Client: How does a binder grip a helical surface that mixes acidic, basic and oily side chains? The target is a GINS subunit domain-containing protein from Nitrososphaerota, and the binder is a nanobody.

The target sequence is: MIRIADSEGVHVTGFELAEVKFTFESAVDVDVAGTKIKAREGEVMNLPRYVAAILEGEKYGQIQEQDMVVELKQAIVKENVQGEFEISTLDEHFYIRLRAYMKKLPETDYDKVESMLYSLLRKRHGKIVRLADSSKLTAELSSKMTVEEREFYVKLHEISSGFTGRIMGGEK

The starting nanobody is: QVQLVESGGGLVQAEGSLRLSCLVSGDVSDIYKMGWYRQAPGKQREFVARIIMFGAIEYADSVRGRFTISKDNSKKTLYLQMGSLQPEDTAVYYCRLLTDNVYWGQGTQVTVSS

Predicted structure:
């Protein structure tokens, strides 16, 4: 069951609460998540993303995603200059934002951005695997990682250390 | 350096079959997507079929059910089995590889006569 319009909860992530530009493709007069919205076709509003997503799902218009090509290129460069045991800092919602941006791209632009994303992901994935194999996730490392990467790190460390412990005879 | 070499094109009668091959050579890192595109004279290049990492396969609607994409990892070769060929399938067929870069082959001509 999908919860619609839980706008009062402190549990909504910063990604869902951030304002985005929304372009209306039809006139509306609705109440979404306690927010009253009245707009004409062609109107642009700044709305919390969770509200805009509901409107987009109902086909009242489209979210205007921020361009992320420069940020992605910078992330790739920063990651490539770091050593094998150091990971650069990404915004915690970096992948979520990038995927949202990519869904709006024409095919040729999508392919170029997808190739760059894959390059970054392979580099960071390799580093995360090495780091997670040797140690628990620290607050310092956590602050450099996206939400997806933190979850992956923790799960991988648990699997890896559990395996080693079973072979070495110190754990059940 | 990565190179893609297509082969298997040629002239075939309508309702016939061809199998295209794409040999991947060079030091290839992890492959995200690999597939086939085609371009008829005077038209834009169009998607035909691809294999995505972990084995998902996609086809253009115009070839679904007639073409089959596959790969042989030991031979580093991508295949396109083309059946029930029609004159509108006439085109140069290109192999494409998506890794941390985008690579294209030189293309192989497929001509379907009526």
């Amino acid at each position: 069951m999908i919860r619609i319009a839980d706008s009062e909860g402190v549990h909504v992530t910063g990604f869902e609460l951030a304002e985005v530009k929304f372009t209306f493709e039809s006139a509306v007069d609705v109440d979404v998540a306690g927010t009253k919205i009245k707009a004409r076709e062609g109107e642009v509003m700044n709305l919390p993303r969770y509200v805009a997503a509901i409107l987009e799902g109902e086909k009242y218009g489209q979210i205007q995603e921020q361009d992320m090509v420069v940020e992605l290129k910078q992330a790739i460069v920063k990651e490539n200059v770091q050593g094998e045991f150091e990971i650069s800092t990404l915004d915690e919602h970096f992948y979520i934002r990038l995927r949202a941006y990519m869904k709006k791209l024409p095919e040729t632009d999508y392919d170029k951005v997808e190739s760059m994303l894959y390059s970054l992901l392979r580099k960071r994935h390799g580093k995360i695997v090495r780091l997670a194999d040797s140690s628990k996730l620290t607050a310092e490392l956590s602050s450099k990682m996206t939400v997806e990467e933190r979850e992956f790190y923790v799960k991988l460390h648990e699997i890896s250390s559990g395996f080693t412990g079973r072979i070495m005879g110190g754990e059940k | 350096q990565v190179q893609l070499v297509e082969s298997g094109g040629g002239l075939v009668q309508a309702e016939g079959s061809l199998r295209l091959s794409c040999l991947v050579s060079g030091d290839v890192s992890d492959i995200y997507k690999m597939g086939w595109y085609r371009q008829a004279p005077g038209k834009q290049r169009e998607f035909v079929a691809r294999i995505i990492m972990f084995g998902a396969i996609e086809y253009a609607d115009s070839v679904r059910g007639r073409f089959t994409i596959s790969k042989d990892n030991s031979k580093k070769t991508l295949y396109l089995q083309m059946g029930s060929l029609q004159p509108e399938d006439t085109a140069v067929y290109y192999c494409r590889l998506l890794t941390d870069n985008v690579y294209w082959g030189q293309g192989t001509q497929v001509t379907v006569s009526s």

Consultant: Covering oily groups is favorable, but stripping water from a charge is costly unless it finds a partner, so shape and charge have to fit together. Every structure and outcome here is computed, and none is measured. Numbering runs sequentially along each chain, with no antibody scheme. Substitutions are always in the nanobody, which starts without a reliable predicted placement on the target.

Client: How would Leu98Glu, in CDR3, change engagement with the target?

Consultant: It weakens predicted engagement. A branched hydrocarbon becomes a carboxylate, which is harder to bury. Neither version has a settled pose, so no contact explains the loss, and the start remains the working design.

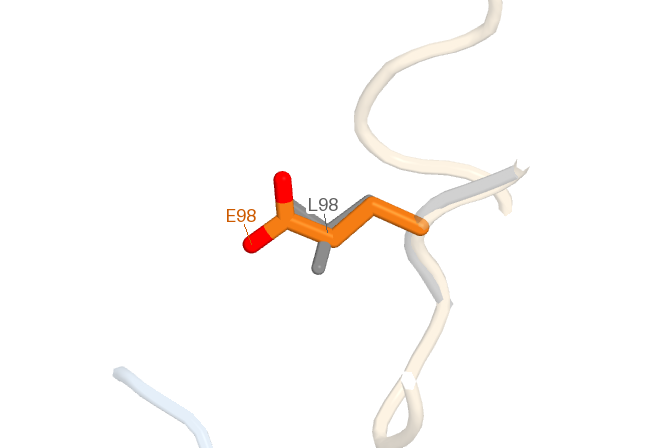
Leu98Glu, with the old binder overlaid on the new pose and no target residue near enough to draw; close-ups show old side chains in gray, new ones in orange and target residues in blue. Here and below, any dashes link polar atoms that lie close in one sampled model; a bond that most other predictions lack is treated as absent in the text.

Client: Classify the effect of Tyr32Thr, in CDR1, on binding.

Consultant: Decreased, in the prediction. Threonine keeps a hydroxyl but gives up the broad aromatic ring. That surface may be useful, though the pose is too uncertain to say against what. Tyrosine stays.

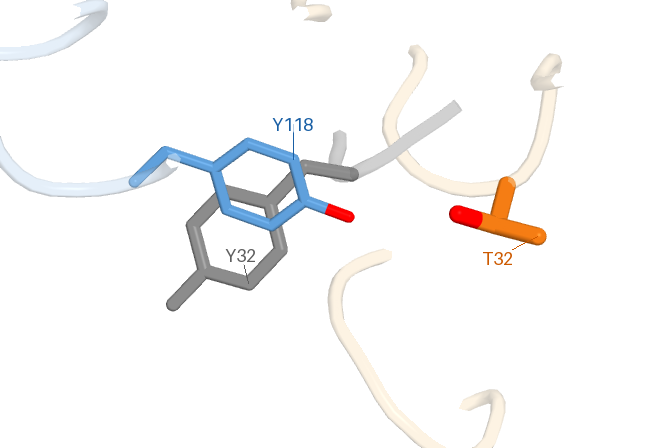
Tyr32Thr beside target Tyr118, with the old binder overlaid on the new pose.

Client: So if I introduce Tyr32Arg + Asn101Leu, does binding go down?

Consultant: Yes, predicted binding drops. CDR1 gains a flexible positive charge, while CDR3 trades a polar amide for hydrocarbon. The placement stays unresolved and the two effects cannot be separated. Neither substitution is kept.

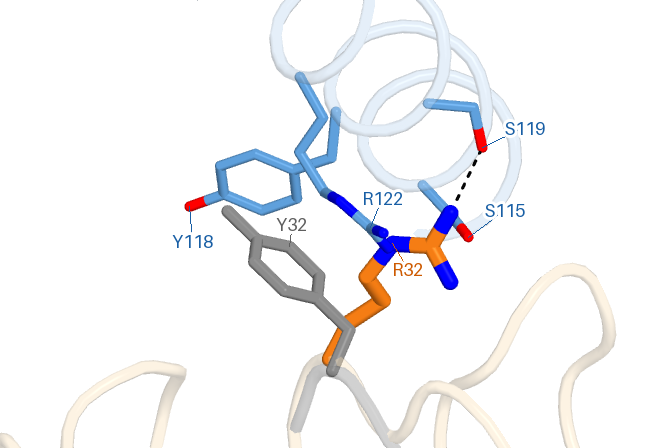
Tyr32Arg with target Ser115, Tyr118, Ser119 and Arg122, the old binder overlaid on the new pose.

Client: What would Tyr32Trp + Thr99His do to engagement?

Consultant: They weaken it in the model. Tryptophan offers a larger ring in CDR1, and histidine adds one in CDR3. Extra aromatic surface is not enough in this combination, and the binder still has no dependable pose. Both are set aside.

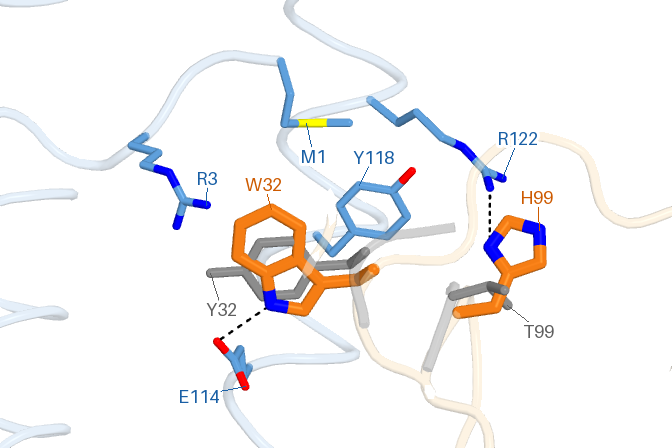
Tyr32Trp + Thr99His, with target residues including Glu114, Tyr118 and Arg122.

Client: How would you classify Tyr32Thr + Arg96His?

Consultant: Predicted binding is decreased. Alongside the lost CDR1 ring, CDR3 swaps a long cation for a shorter, mostly neutral side chain. Tyr32Thr is already unfavorable alone, so this says little about the histidine, and there are no trustworthy contacts to consult. The start stands.

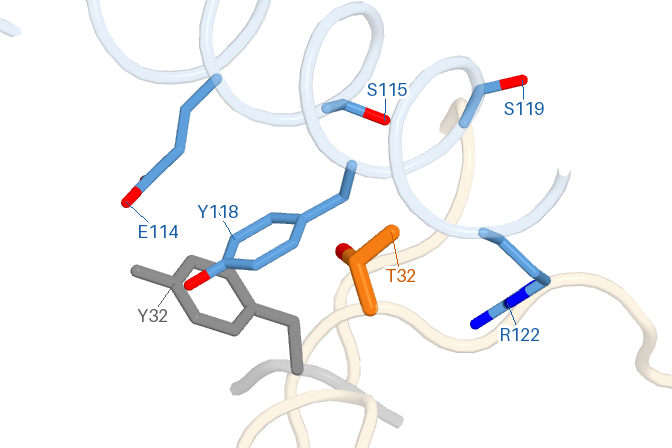
Tyr32Thr with target Glu114, Ser115, Tyr118, Ser119 and Arg122.

Client: If I introduce Ile31Pro + Asp100Phe, does binding go down?

Consultant: Yes, it is expected to drop. Proline restricts the CDR1 backbone and removes an amide hydrogen, while phenylalanine replaces a CDR3 charge with an oily ring. Either could be costly, but the uncertain pose cannot tell us. Neither carries forward.

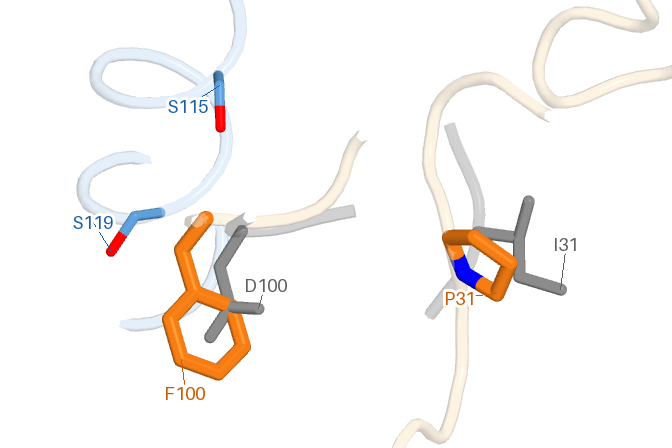
Ile31Pro + Asp100Phe with target Ser115 and Ser119.

Client: How would Tyr32Gln + Leu98His change engagement?

Consultant: They weaken computed engagement. Both loops exchange hydrophobic surface for more polar groups, which need well-placed hydrogen-bond partners to repay burial. No reliable placement emerges to test that explanation, and the pair is dropped.

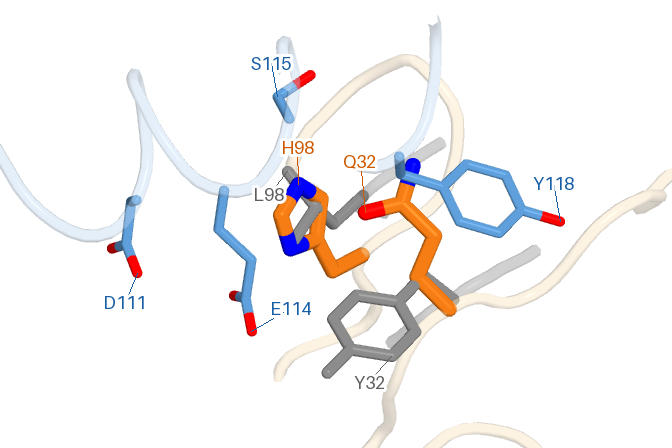
Tyr32Gln + Leu98His with target Asp111, Glu114, Ser115 and Tyr118.

Client: Classify Tyr32Arg on its own.

Consultant: Decreased, according to the model. This shows that the arginine is unfavorable even without Asn101Leu. The pose remains undetermined, so I cannot say whether gaining the charge or losing the ring matters more. Tyrosine stays.

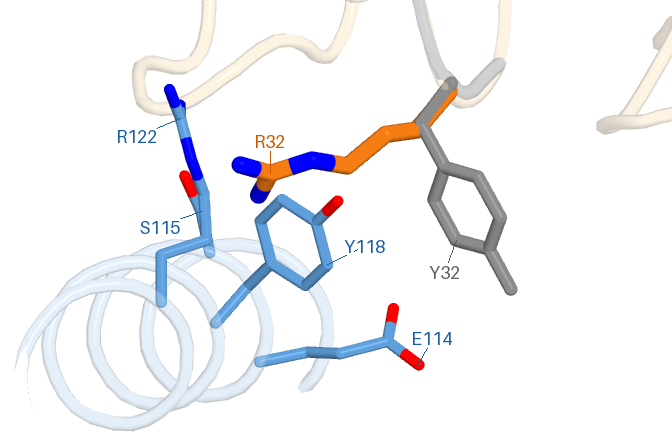
Tyr32Arg with target Glu114, Ser115, Tyr118 and Arg122, the old binder overlaid on the new pose.

Client: So if I introduce Arg50Tyr, in CDR2, does binding go down?

Consultant: Yes, the prediction has it falling. A neutral ring replaces a side chain that can form salt bridges. The site's acidic residues might favor that positive charge, though neither version docks clearly enough to show it. Arginine is retained.

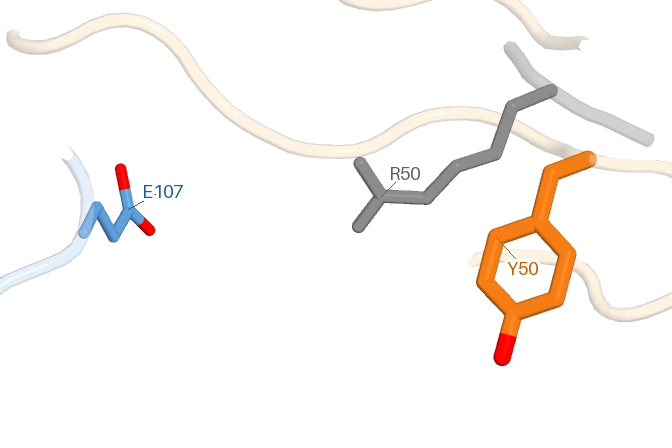
Arg50Tyr with target Glu107.

Client: How would Tyr32Gln + Leu98Ile affect engagement?

Consultant: They weaken modelled engagement, again without a settled pose. Isoleucine keeps the CDR3 position oily while moving the branch nearer the backbone. Every design lacking the binder's Tyr32 has fared worse, so the glutamine is a reasonable suspect, but isoleucine is untested alone. The start remains the working design.

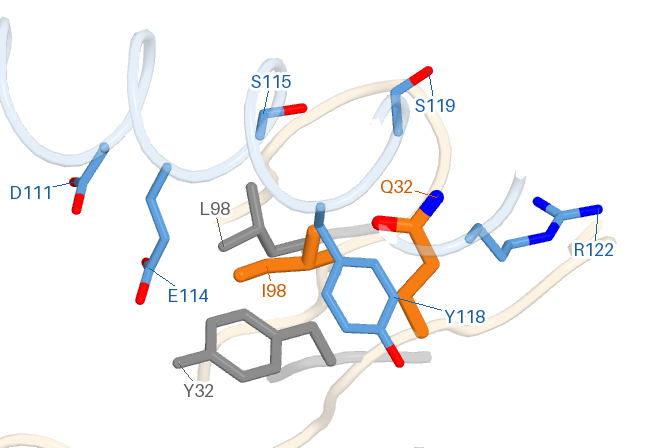
Tyr32Gln + Leu98Ile with target Asp111, Glu114, Ser115, Tyr118, Ser119 and Arg122.

Client: Classify the effect of Ile31Val, in CDR1.

Consultant: Predicted binding is increased, and this becomes the working design. A defined pose now appears, with the binder's Val31 backbone hydrogen-bonding to target Arg122. Valine is just one carbon smaller than isoleucine. Since the contact uses the backbone, I infer that the smaller side chain helps indirectly, perhaps by letting the loop settle against the helix.

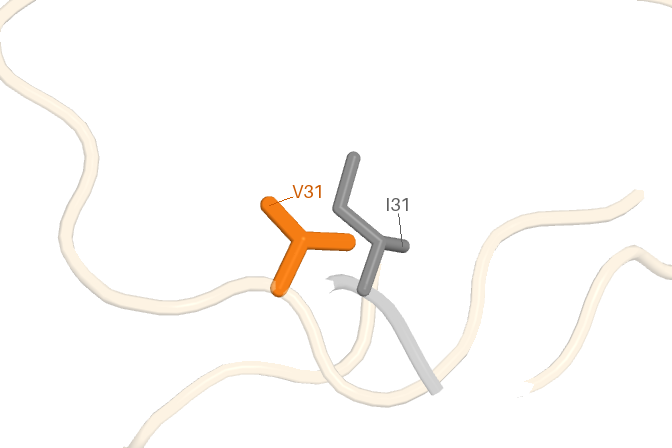
Ile31Val, with no target residue near enough to draw.

Client: If I add Lys33Met + Phe54Tyr, does binding go down?

Consultant: No, it goes up in the prediction, and both join the working design. In CDR1, Lys33 forms a salt bridge with target Glu114 and rests against target Tyr118, whereas methionine only grazes that ring. However, the binder's Arg50 and Arg96 both gain salt bridges to Glu114, so removing the lysine may make room for better-placed cations. In CDR2, either ring at position 54 lies against target His125. The gain belongs to the pair of substitutions.

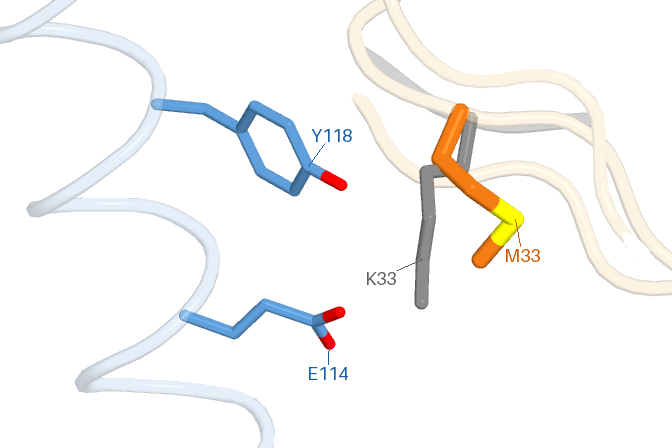
Lys33Met with target Glu114 and Tyr118.

Client: How would Arg96Lys + Asp100Glu, both in CDR3, change engagement?

Consultant: They strengthen predicted engagement, and both carry forward. The binder's Arg96 bridges target Asp111 and Glu114, while lysine pairs only with Asp111. At position 100, either acid just brushes target Ser115. Both charges are preserved with different shapes and reach, but the contacts do not explain the improvement.

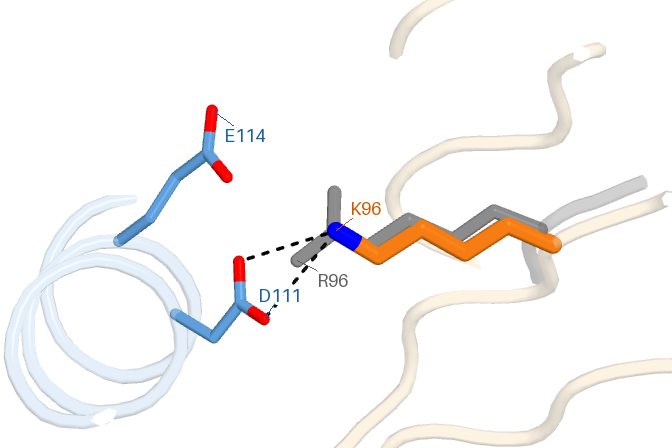
Arg96Lys with target Asp111 and Glu114.

Client: Classify Tyr54Phe + Glu100Asp, which restores two starting residues.

Consultant: Essentially unchanged, as computed, so the working design keeps Tyr54 and Glu100. The ring still meets target His125, the acid still skims target Ser115, and the binder's Met33 sits more fully against target Tyr118. The hydroxyl and the extra methylene appear dispensable. That points toward Lys33Met and Arg96Lys as the sources of the earlier gains, although these two reversions could be offsetting each other.

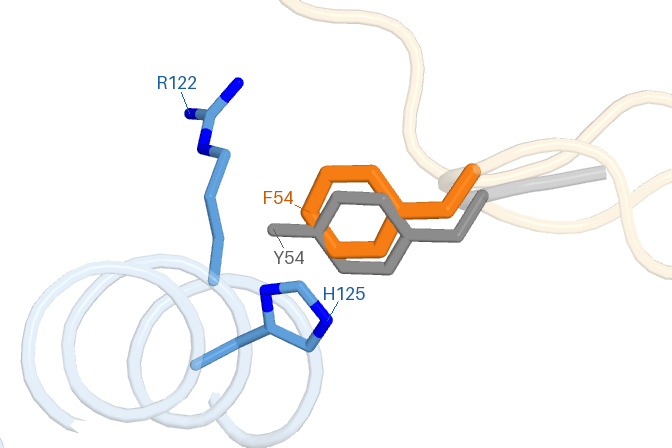
Tyr54Phe with target Arg122 and His125.

Client: So if I introduce Ser29Thr + Leu98Val, does binding go down?

Consultant: No, it is predicted to rise, and this becomes the working design. Position 29, in CDR1, has no consistent target contact either way. In CDR3, Leu98 lies against target Glu114, Ser115 and Tyr118, while valine keeps only the latter two. The binder's Lys96 gains a salt bridge to Glu114, and its Met33 closes onto Tyr118. A smaller hydrocarbon may clear access to the acid, though valine is not tested alone. The gain comes despite the binder's Tyr32 losing contact with target Ser115 and its Arg50 approaching the like-charged target Arg99.

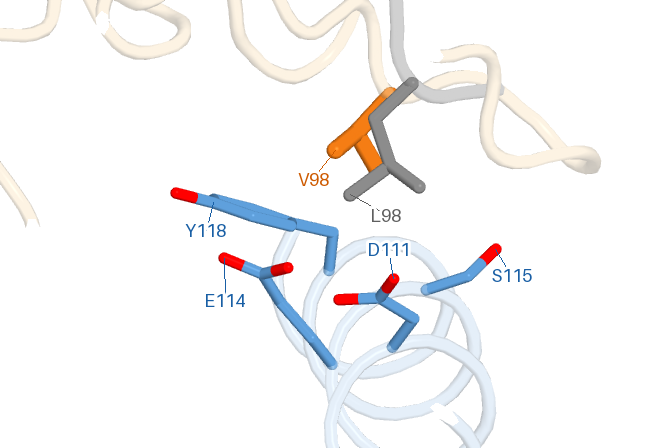
Leu98Val with target Asp111, Glu114, Ser115 and Tyr118.

Client: Which design comes out best overall?

Consultant: The one carrying Ser29Thr + Ile31Val + Lys33Met + Phe54Tyr + Arg96Lys + Leu98Val + Asp100Glu. Its predicted binding is far better than the start's, and its interface is modelled with confidence.

Its sequence is: QVQLVESGGGLVQAEGSLRLSCLVSGDVTDVYMMGWYRQAPGKQREFVARIIMYGAIEYADSVRGRFTISKDNSKKTLYLQMGSLQPEDTAVYYCKLVTENVYWGQGTQVTVSS

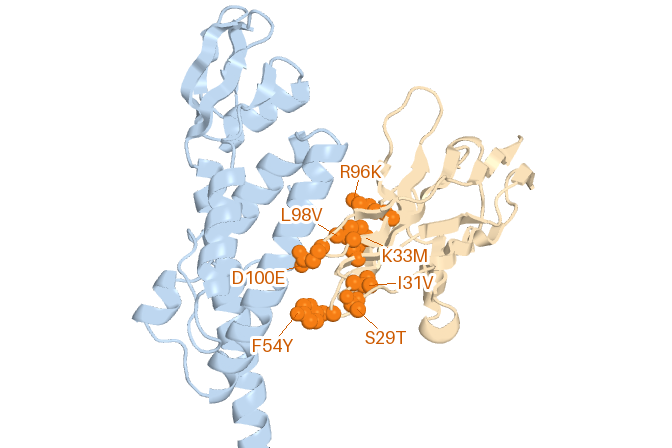
The whole final complex, with the target in pale blue, the binder in pale orange and side chains that differ from the start as orange spheres.

Client: What does this target want from a binder?

Consultant: The predictions favor an uncharged cluster around target Tyr118, supplied by the binder's Tyr32, Met33, Ile52, Met53 and Val98. Tyr32 also contacts target Ser119 and Arg122, and Met53 reaches target Leu121 and Arg122. An aromatic ring at binder position 54 covers target His125, with tyrosine and phenylalanine apparently both suitable.

Beside that cluster, they favor cations facing the acidic patch: binder Lys96 pairs with target Asp111 and Glu114, Arg50 with Glu114, and framework Arg45 with Glu107. The binder's Val102 also rests against Asp111, and its framework Trp104 hydrogen-bonds to it. Toward the other end, binder Asp30 pairs with target Arg122, while the backbone at binder positions 99 and 100 hydrogen-bonds to target Ser115. Several of these positions are never varied, so their support comes from the pose alone.

The predictions argue against replacing the binder's Tyr32, putting an acid at 98 or exchanging Arg50 for tyrosine, though those comparisons come from designs with uncertain poses. They favor compact valines at 31 and 98, and suggest avoiding a lysine at 33 that may compete with better-placed cations for target Glu114.